# A nanobody against a Brevundimonas DUF3606 protein

The surface this nanobody covers is made of helices and adjoining loops of the DUF3606 domain-containing protein from Brevundimonas. It offers a stretch of mostly small residues, a group of aromatic rings, and a scattering of acidic and basic side chains.

Target sequence: MNQALWVHTADRIMKRDWCIGTADAGVSPEQLERAWRDGETPEAFVTWFAQKYDLIRFDPNPYRPSKA

Starting nanobody, 125 residues: EVQLVESGGGVVQPGGSLRLSCAASGFTFSSYVMSWVRQAPGKGPEWVSSILGISGKPLYADSVKGRFTISRDNSKNTLYLQMNSLRPEDTALYYCARDLGGGPSSPEEFLYDHSSQGTLVTVSS

Folding the sequences together gives this model.
């Protein structure tokens, strides 16, 4: 996957699943380039970032049981 | 050229307050997660707080929750740390940094590509 498509895909997934774009969240161009060069998938990178910074996942079923 | 220049350090009594500022230049400030990091004498760096880019969502280390407030003003390219209820154990060199983070394959918690030189905060009676 070329870098431009990779970056676009990461941004689309973040907007879809966490309702915020990569630029708005502060994912730097250097961080995106490194993730692409390391062979990370856009999905794995975005999921890792969202977990690290405790983003609220979009959940179409808001009645999911809370963790105990 | 990326520059981060902090100010606001000094000597304060326990229970006092200080406000640190970090002026950024040479990059698109709003596009970066920014962090405050401190290093006490004889210890390694300790992450204090981070703030997301445009959303401004703050995160805090447990040791400073409820006492410190991170904020940013993207129109002035400036990062802030309001420190209240200061304790002697908060004595450290405080610096601001651009947070690159790791990734799923390199999950290092303290990956910073640029940081300021630091401003000393001394809390003593």
């Amino acid at each position: 996957m070329n870098q431009a498509l990779w970056v676009h895909t990461a941004d689309r997934i973040m907007k879809r699943d966490w309702c915020i774009g990569t630029a708005d969240a502060g994912v730097s161009p250097e961080q995106l380039e490194r993730a692409w060069r390391d062979g990370e998938t856009p999905e794995a990178f975005v999921t890792w970032f969202a977990q690290k910074y405790d983003l609220i996942r979009f959940d179409p079923n808001p009645y999911r049981p809370s963790k105990a | 050229e990326v520059q981060l220049v902090e100010s606001g350090g000094g000597v304060v009594q326990p229970g006092g307050s200080l406000r640190l500022s970090c002026a950024a230049s040479g990059f698109t400030f709003s596009s970066y997660v920014m962090s405050w990091v401190r290093q006490a004498p004889g210890k390694g760096p300790e992450w204090v707080s981070s703030i997301l880019g445009i959303s401004g969502k703050p995160l805090y280390a447990d040791s400073v929750k409820g006492r410190f407030t991170i904020s940013r003003d993207n129109s002035k390219n400036t990062l802030y740390l309001q420190m209240n209820s200061l304790r002697p154990e908060d004595t450290a060199l405080y610096y601001c940094a651009r947070d690159l983070g790791g990734g799923p394959s390199s999950p290092e918690e303290f990956l910073y590509d640029h940081s300021s030189q630091g401003t000393l905060v001394t809390v003593s009676s």

Every structure and every shift in binding described here is computed, and none has been checked by measurement. Residues are numbered sequentially along each chain, not by an antibody scheme. Each trial edits the incumbent, the best binder so far, in or beside its binding loops, CDR1, CDR2 and CDR3.

## Where CDR2 and CDR1 meet the target

Problem: How does L52I, in CDR2, fare against the target compared with the starting design?

Solution: It is predicted to fare better. Binder Leu52 rests against target Ala25 and Tyr53, whereas isoleucine lies against Phe49 and Tyr53. Branching closer to the backbone may suit these aromatic rings. The interface also shifts elsewhere: binder Ser31 gains a backbone hydrogen bond with target Ser28, for example, while binder Asp99 loses its bonds to target Lys52 and Tyr53. L52I is carried forward.

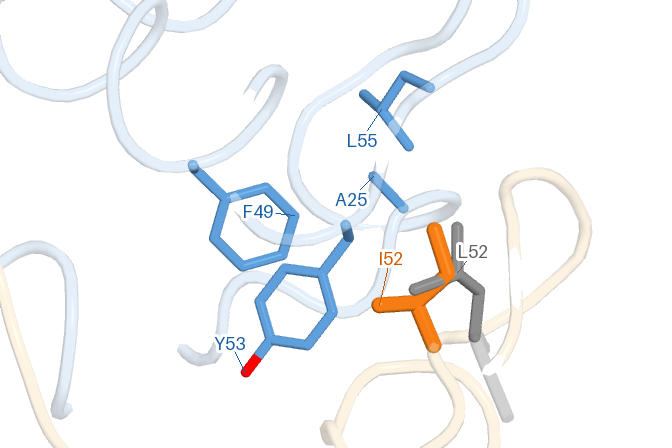
L52I, with the old side chain in gray, the new one in orange, and target Ala25, Phe49, Tyr53 and Leu55 in blue. Dashes in these pictures mark polar contacts in a single prediction; the description keeps to bonds found in a majority of the models.

Problem: Are Y32L in CDR1 and S55I in CDR2, made together, expected to enhance affinity or reduce it?

Solution: They are expected to reduce it. Binder Tyr32 lies against target Ser28 and Glu30 and hydrogen-bonds to the latter. Leucine has no hydroxyl to offer and only grazes target Gly26. Binder Ser55 has no lasting contact, and isoleucine there just brushes target Ile20. Losing the tyrosine is a plausible cause, but this trial cannot separate the edits.

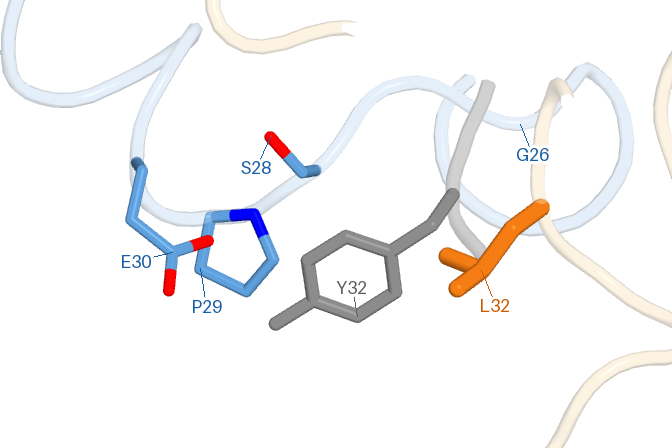
Y32L, with target Gly26, Ser28, Pro29 and Glu30.

Problem: Does Y32V alone damage binding?

Solution: It does; predicted binding suffers. The valine cannot be placed reliably, so its contacts are unknown. Like leucine, it lacks the ring and hydroxyl that binder Tyr32 presents to target Ser28 and Glu30, which suggests that hydrophobic character alone is not enough here.

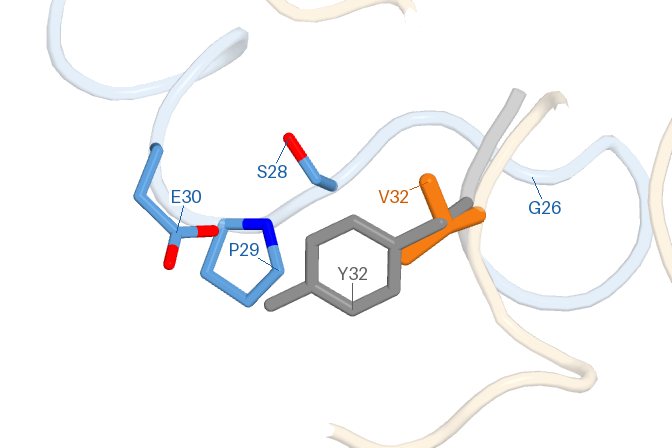
Y32V, with target Gly26, Ser28, Pro29 and Glu30.

## Along CDR3 and the far end of CDR2

Problem: Would P107L, in CDR3, hurt how this binder sticks to the target?

Solution: No, it is predicted to have no real effect. Binder Pro107 only skims target Trp48, and leucine finds no lasting partner, so little seems to be at stake. A new hydrogen bond from the backbone of binder Glu109 to target Lys52 brings no clear benefit, and the incumbent stays.

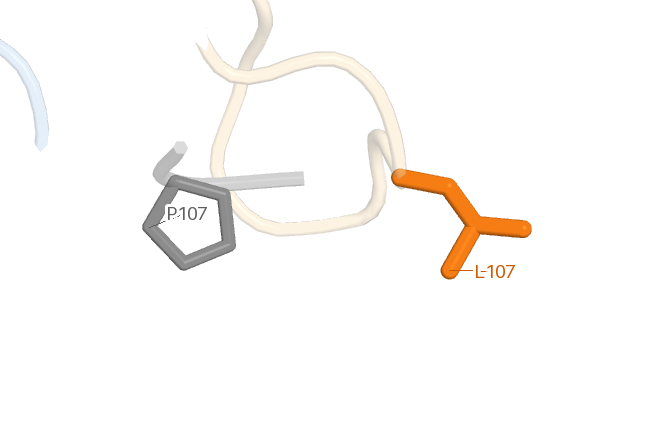
P107L, with the old binder laid onto the new pose and no target residue near enough to draw.

Problem: How does L100D, early in CDR3, compare with the incumbent?

Solution: It is predicted to fare worse. Binder Leu100 leans on target Glu30, and aspartate puts a negative charge beside that acid. Binder Arg98 also loses its salt bridge to target Glu30, and binder Tyr32 its packing there. Repulsion is the likely cause, and backbone hydrogen bonds to target Arg34 and Trp48 do not make up for it.

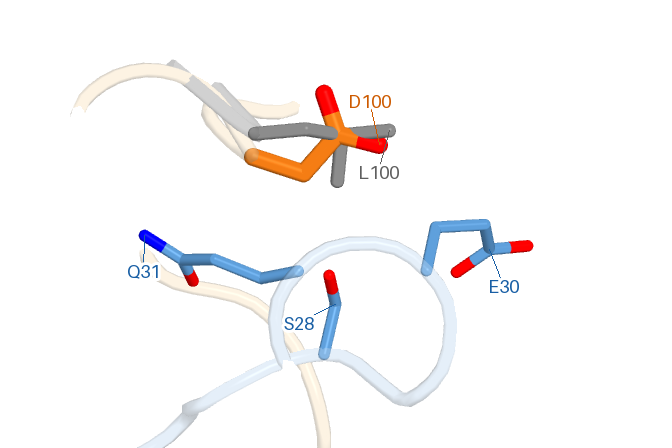
L100D, with target Ser28, Glu30 and Gln31.

Problem: Should we expect K57Y, in CDR2, to raise affinity or lower it?

Solution: It is expected to do neither. Lysine and tyrosine both lie against target Asp54. One might think an acid would prefer the lysine, but the tie suggests that the positive charge adds little here. The incumbent keeps Lys57.

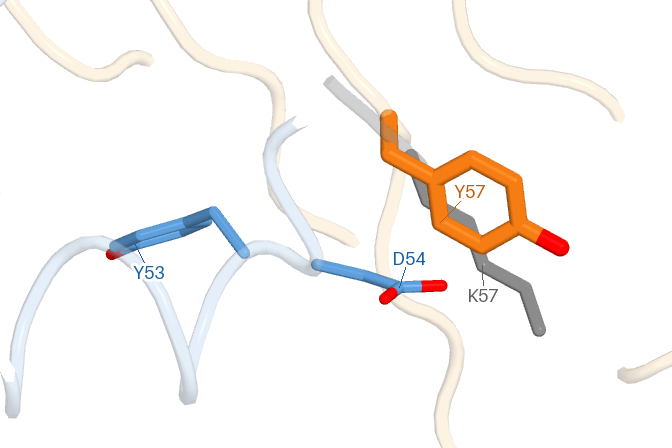
K57Y, with target Tyr53 and Asp54.

Problem: Does R98H, at the base of CDR3, damage binding?

Solution: Yes, modelled binding suffers. Binder Arg98 forms a salt bridge with target Glu30, while histidine, shorter and mostly neutral, holds no stable contact. The backbone bond from binder Ser31 to target Ser28 goes too. Binder Asp113 is no longer close to the like charge of target Glu30, but that relief apparently counts for less than the losses.

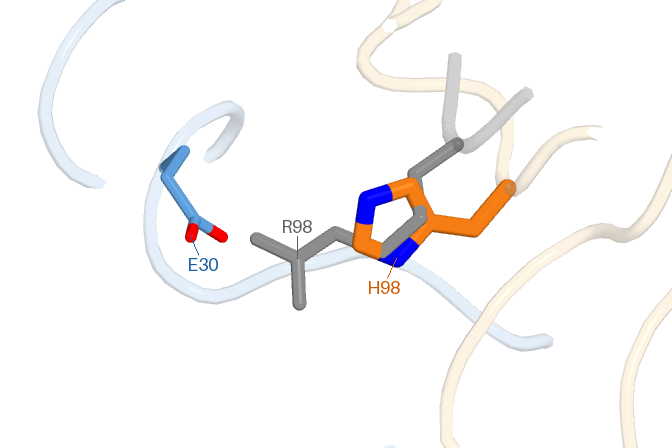
R98H, with target Glu30.

## CDR1 and the base of CDR3

Problem: Would S31R, in CDR1, hurt the binder's hold?

Solution: No, it is predicted to help. Binder Ser31 bonds to target Ser28 backbone to backbone. Arginine keeps that bond, lies against target Ala23 and Pro29, and hydrogen-bonds to the backbone of target Val27. Its long chain and polar tip seem to reach surface that serine cannot. S31R joins L52I in the incumbent.

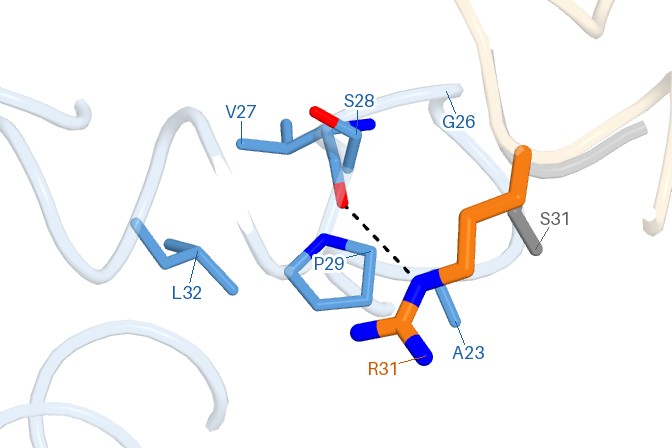
S31R, with target Ala23, Val27, Ser28, Pro29 and their neighbors.

Problem: How does Y112F, late in CDR3, fare against the incumbent?

Solution: The prediction has them about equal. Neither ring makes a lasting contact with the target, so removing the hydroxyl takes nothing directly from the interface. The incumbent keeps Tyr112.

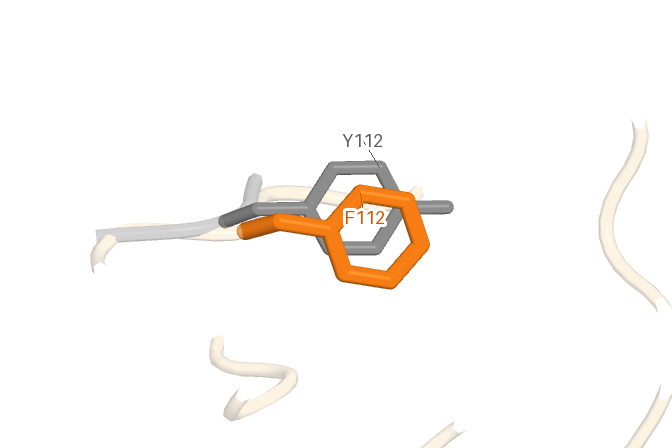
Y112F, with no target residue near enough to draw.

Problem: Is R98K expected to be affinity-enhancing or affinity-reducing?

Solution: It is expected to be reducing. Lysine keeps the charge but not the salt bridge to target Glu30. Binder Leu100 also leaves that glutamate, and binder Arg31 loses its backbone bond with target Ser28. With both histidine and lysine falling short, the position probably needs arginine's reach and broad guanidinium group.

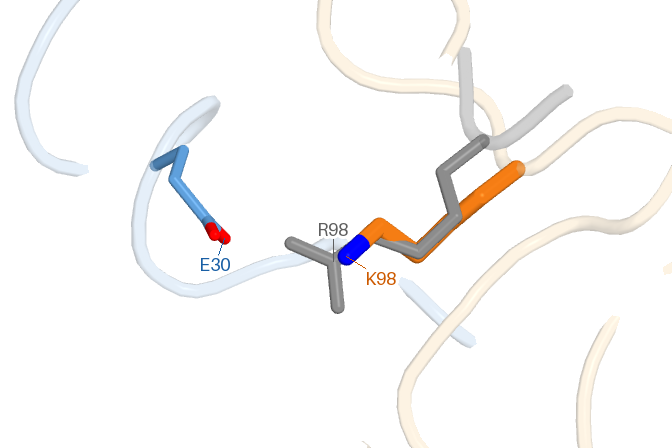
R98K, with target Glu30.

## Around the target's stretch from Ala23 to Glu30

Problem: Do G53P in CDR2 and L100I in CDR3 together damage binding?

Solution: They don't; predicted binding improves. Binder Gly53 only skims target Asp24, Ala25 and Gly26, whereas proline settles onto Ala25 and Gly26 and may stiffen its loop. Binder Ile100 stays against target Glu30, and the backbone bond to target Arg34 passes from binder position 100 to Gly102. Binder Arg31 trades its contacts with target Ser28 and Pro29 for a salt bridge to Asp24. Neither edit can claim the gain alone, and both are carried forward.

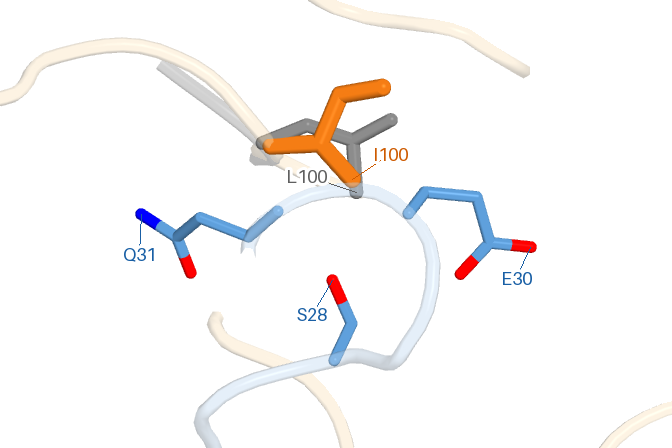
L100I, with target Ser28, Glu30 and Gln31.

Problem: Would R31K with I52L hurt how the binder sticks?

Solution: Yes, the pair is predicted to hurt badly. Lysine at binder position 31 gives up the packing on target Ala23 and the bridge to Asp24, merely brushing Gly26. Binder Leu52 keeps target Tyr53 but loses Phe49, as does binder Val33. Undoing L52I plausibly contributes, given its earlier benefit, though each edit's share is unknown.

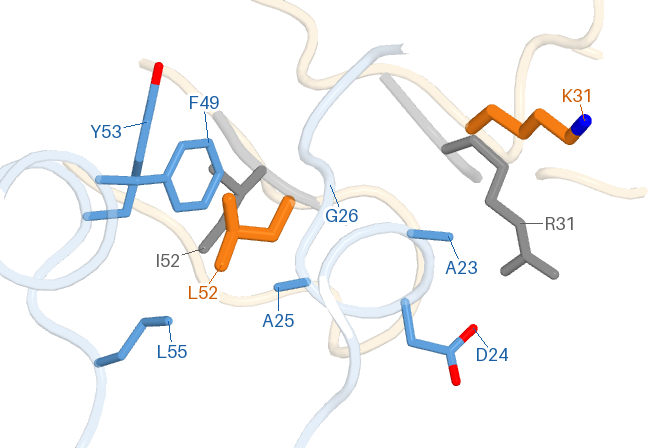
I52L and R31K, with target residues including Ala23, Asp24, Phe49 and Tyr53.

Problem: How does R31S, a return to the starting residue, compare with the incumbent?

Solution: It is predicted to fare about equally. Serine loses the contacts with target Ala23 and Asp24 and only touches this stretch lightly, but binder Val33 regains a backbone bond with target Gly26, which may compensate. Arginine's earlier advantage thus seems to depend on its surroundings, which now include G53P and L100I. The incumbent keeps Arg31.

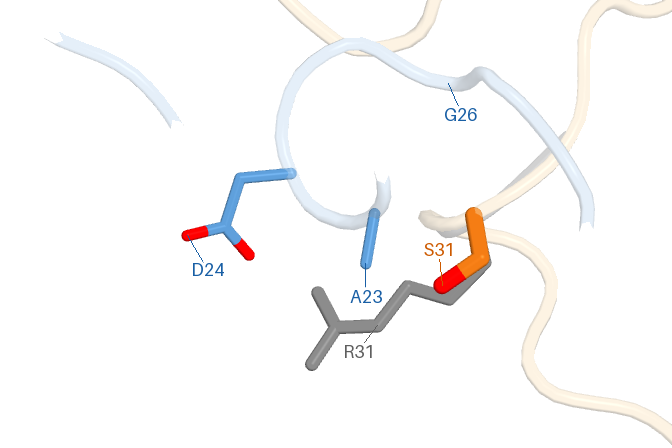
R31S, with target Ala23, Asp24 and Gly26.

Problem: Should P53L in CDR2 with S105D in CDR3 enhance affinity or reduce it?

Solution: A large reduction is expected. Leucine loses proline's seat on target Ala25 and Gly26 and only grazes Asp24 and Ala25. Binder Ser105 hydrogen-bonds to target Glu40 through both backbone and side chain, and aspartate replaces those bonds with a like charge beside the acid. Either change could be costly, and this trial does not tell them apart.

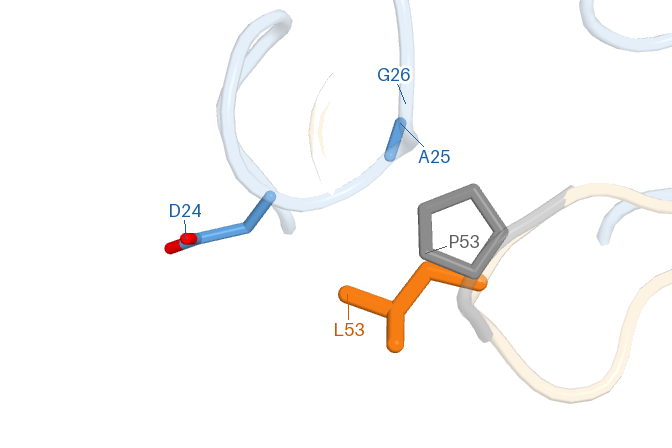
P53L, with target Asp24, Ala25 and Gly26.

## The span of CDR3 and the turn of CDR2

Problem: Does Y112F damage binding when made on the present incumbent?

Solution: It does; this time computed binding suffers. Again, neither residue holds on to the target. However, binder Glu109 loses its salt bridge with target Arg34, so the hydroxyl may help to position CDR3. The contacts at binder position 112 do not themselves explain the result.

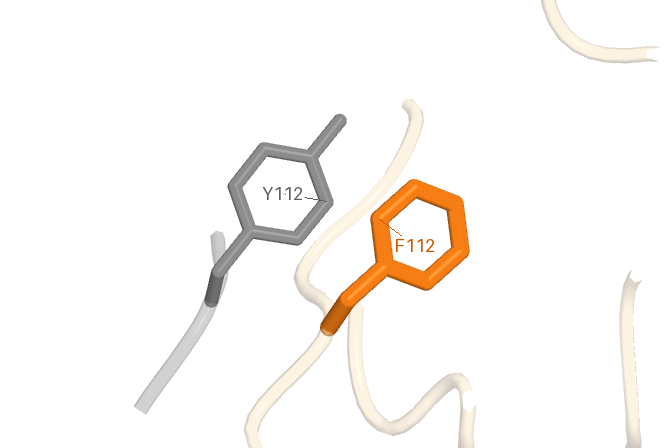
Y112F, with no target residue close enough to show.

Problem: Would G103H with P104I, in the middle of CDR3, hurt the binder's grip?

Solution: Yes, they are predicted to hurt. Where binder Gly103 hardly meets the target, histidine lies against target Arg34, Ala35, Asp38, Glu40 and Phe45 and hydrogen-bonds to Asp38. Yet binder Ile104 lacks proline's contact with target Phe45, binder Tyr32 lets go of target Glu30, and binder Ile52 leaves target Phe49. The added bulk may win local contacts by unsettling the fit elsewhere.

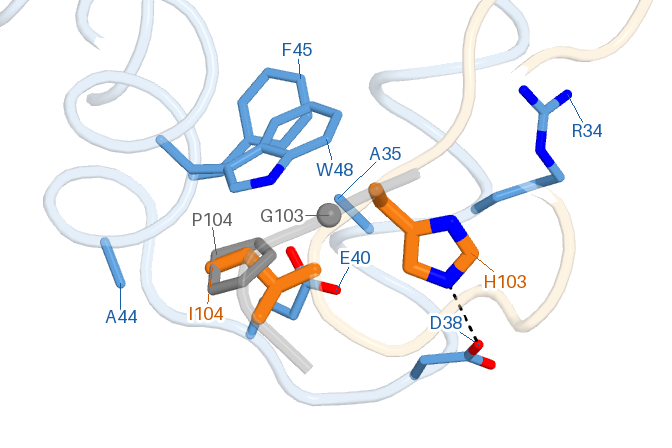
P104I and G103H, with target residues including Arg34, Asp38, Glu40, Phe45 and Trp48.

Problem: How does a variant with I100E and E109W, both in CDR3, fare against the incumbent?

Solution: It is predicted to fare far worse. Neither new residue can be placed with confidence, so we can reason only from the old contacts. Glutamate would bring negative charge to where binder Ile100 meets target Glu30, recalling L100D, and tryptophan cannot form the salt bridge from binder Glu109 to target Arg34. Both explanations remain conjecture.

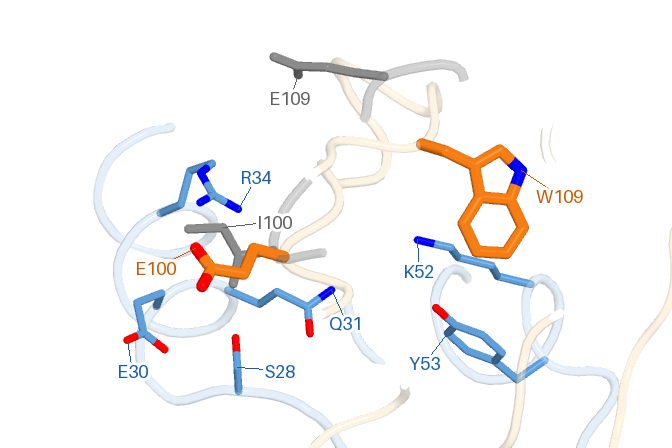
I100E and E109W, with target residues including Glu30, Arg34, Lys52 and Tyr53.

Problem: Is P104L alone expected to strengthen or weaken binding?

Solution: It is expected to weaken it. Binder Pro104 nestles among target Glu40, Ala44, Phe45 and Trp48. Leucine adds a backbone bond to target Glu40 but, like isoleucine, misses Phe45. The bridge from binder Glu109 to target Arg34 is lost as well. Proline's compact ring probably fits this patch, and shapes the loop, better than a branched chain does.

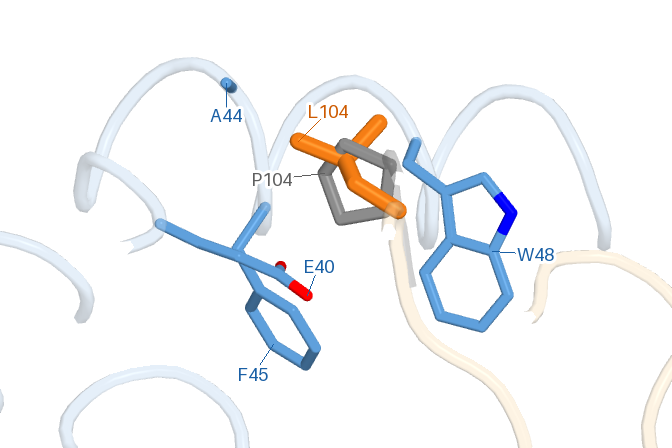
P104L, with target Glu40, Ala44, Phe45 and Trp48.

Problem: Would P53R, in CDR2, hurt how this binder sticks?

Solution: Yes, it is predicted to hurt. Arginine gives up proline's packing on target Ala25 and Gly26 to form a salt bridge with Asp24. Binder Arg31 loses its own bridge to that acid and turns back toward target Val27, Ser28 and Pro29, so the bridge seems merely to change hands. Meanwhile binder Ile54 leaves target Ala25, and binder Glu109 parts from target Arg34.

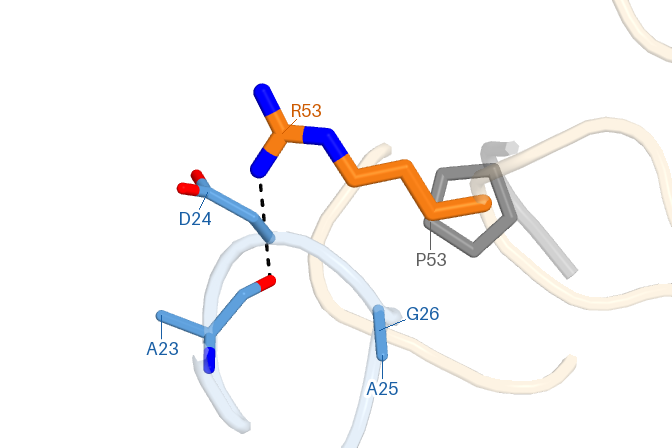
P53R, with target Ala23, Asp24, Ala25 and Gly26.

## The whole interface

The best design carries S31R, L52I, G53P and L100I. It is predicted to bind far better than the start, and its interface is modelled with confidence.

Final sequence: EVQLVESGGGVVQPGGSLRLSCAASGFTFSRYVMSWVRQAPGKGPEWVSSIIPISGKPLYADSVKGRFTISRDNSKNTLYLQMNSLRPEDTALYYCARDIGGGPSSPEEFLYDHSSQGTLVTVSS

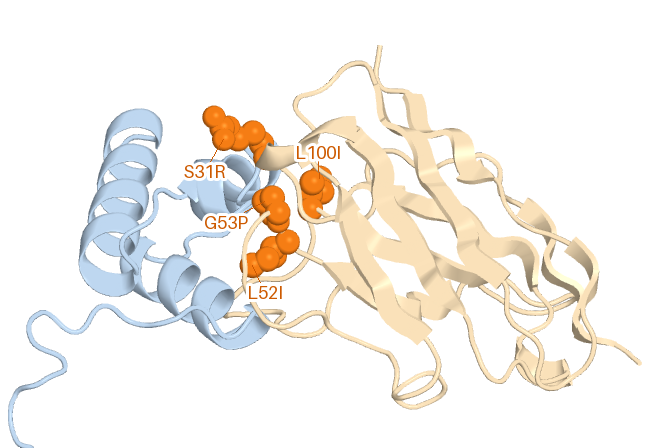
The final complex, with the target in pale blue, the binder in pale orange, and the side chains that differ from the start as orange spheres.

What does this target want from a binder? Around target Glu30, the predictions favor a tyrosine at binder position 32 to pack and hydrogen-bond, an arginine at 98 to form the salt bridge, and a hydrophobic leucine or isoleucine at 100. On the aromatic surface they favor close-fitting nonpolar shapes: binder Ile52 against target Phe49 and Tyr53, and binder Pro104 against target Phe45 and Trp48. Over target Ala25 and Gly26 they favor a compact proline at binder position 53. Arginine at binder position 31 helps in one setting, but serine does about as well in the final one.

The predictions also support, less directly, keeping binder Ser105 for target Glu40, binder Glu109 for target Arg34, and binder Tyr112 despite its lack of direct contact. They argue against placing acids beside target Glu30 or, probably, Glu40, against treating lysine as a stand-in for binder Arg98, and against replacing binder Pro53 or Pro104 with larger side chains, whose new contacts come at the expense of existing ones.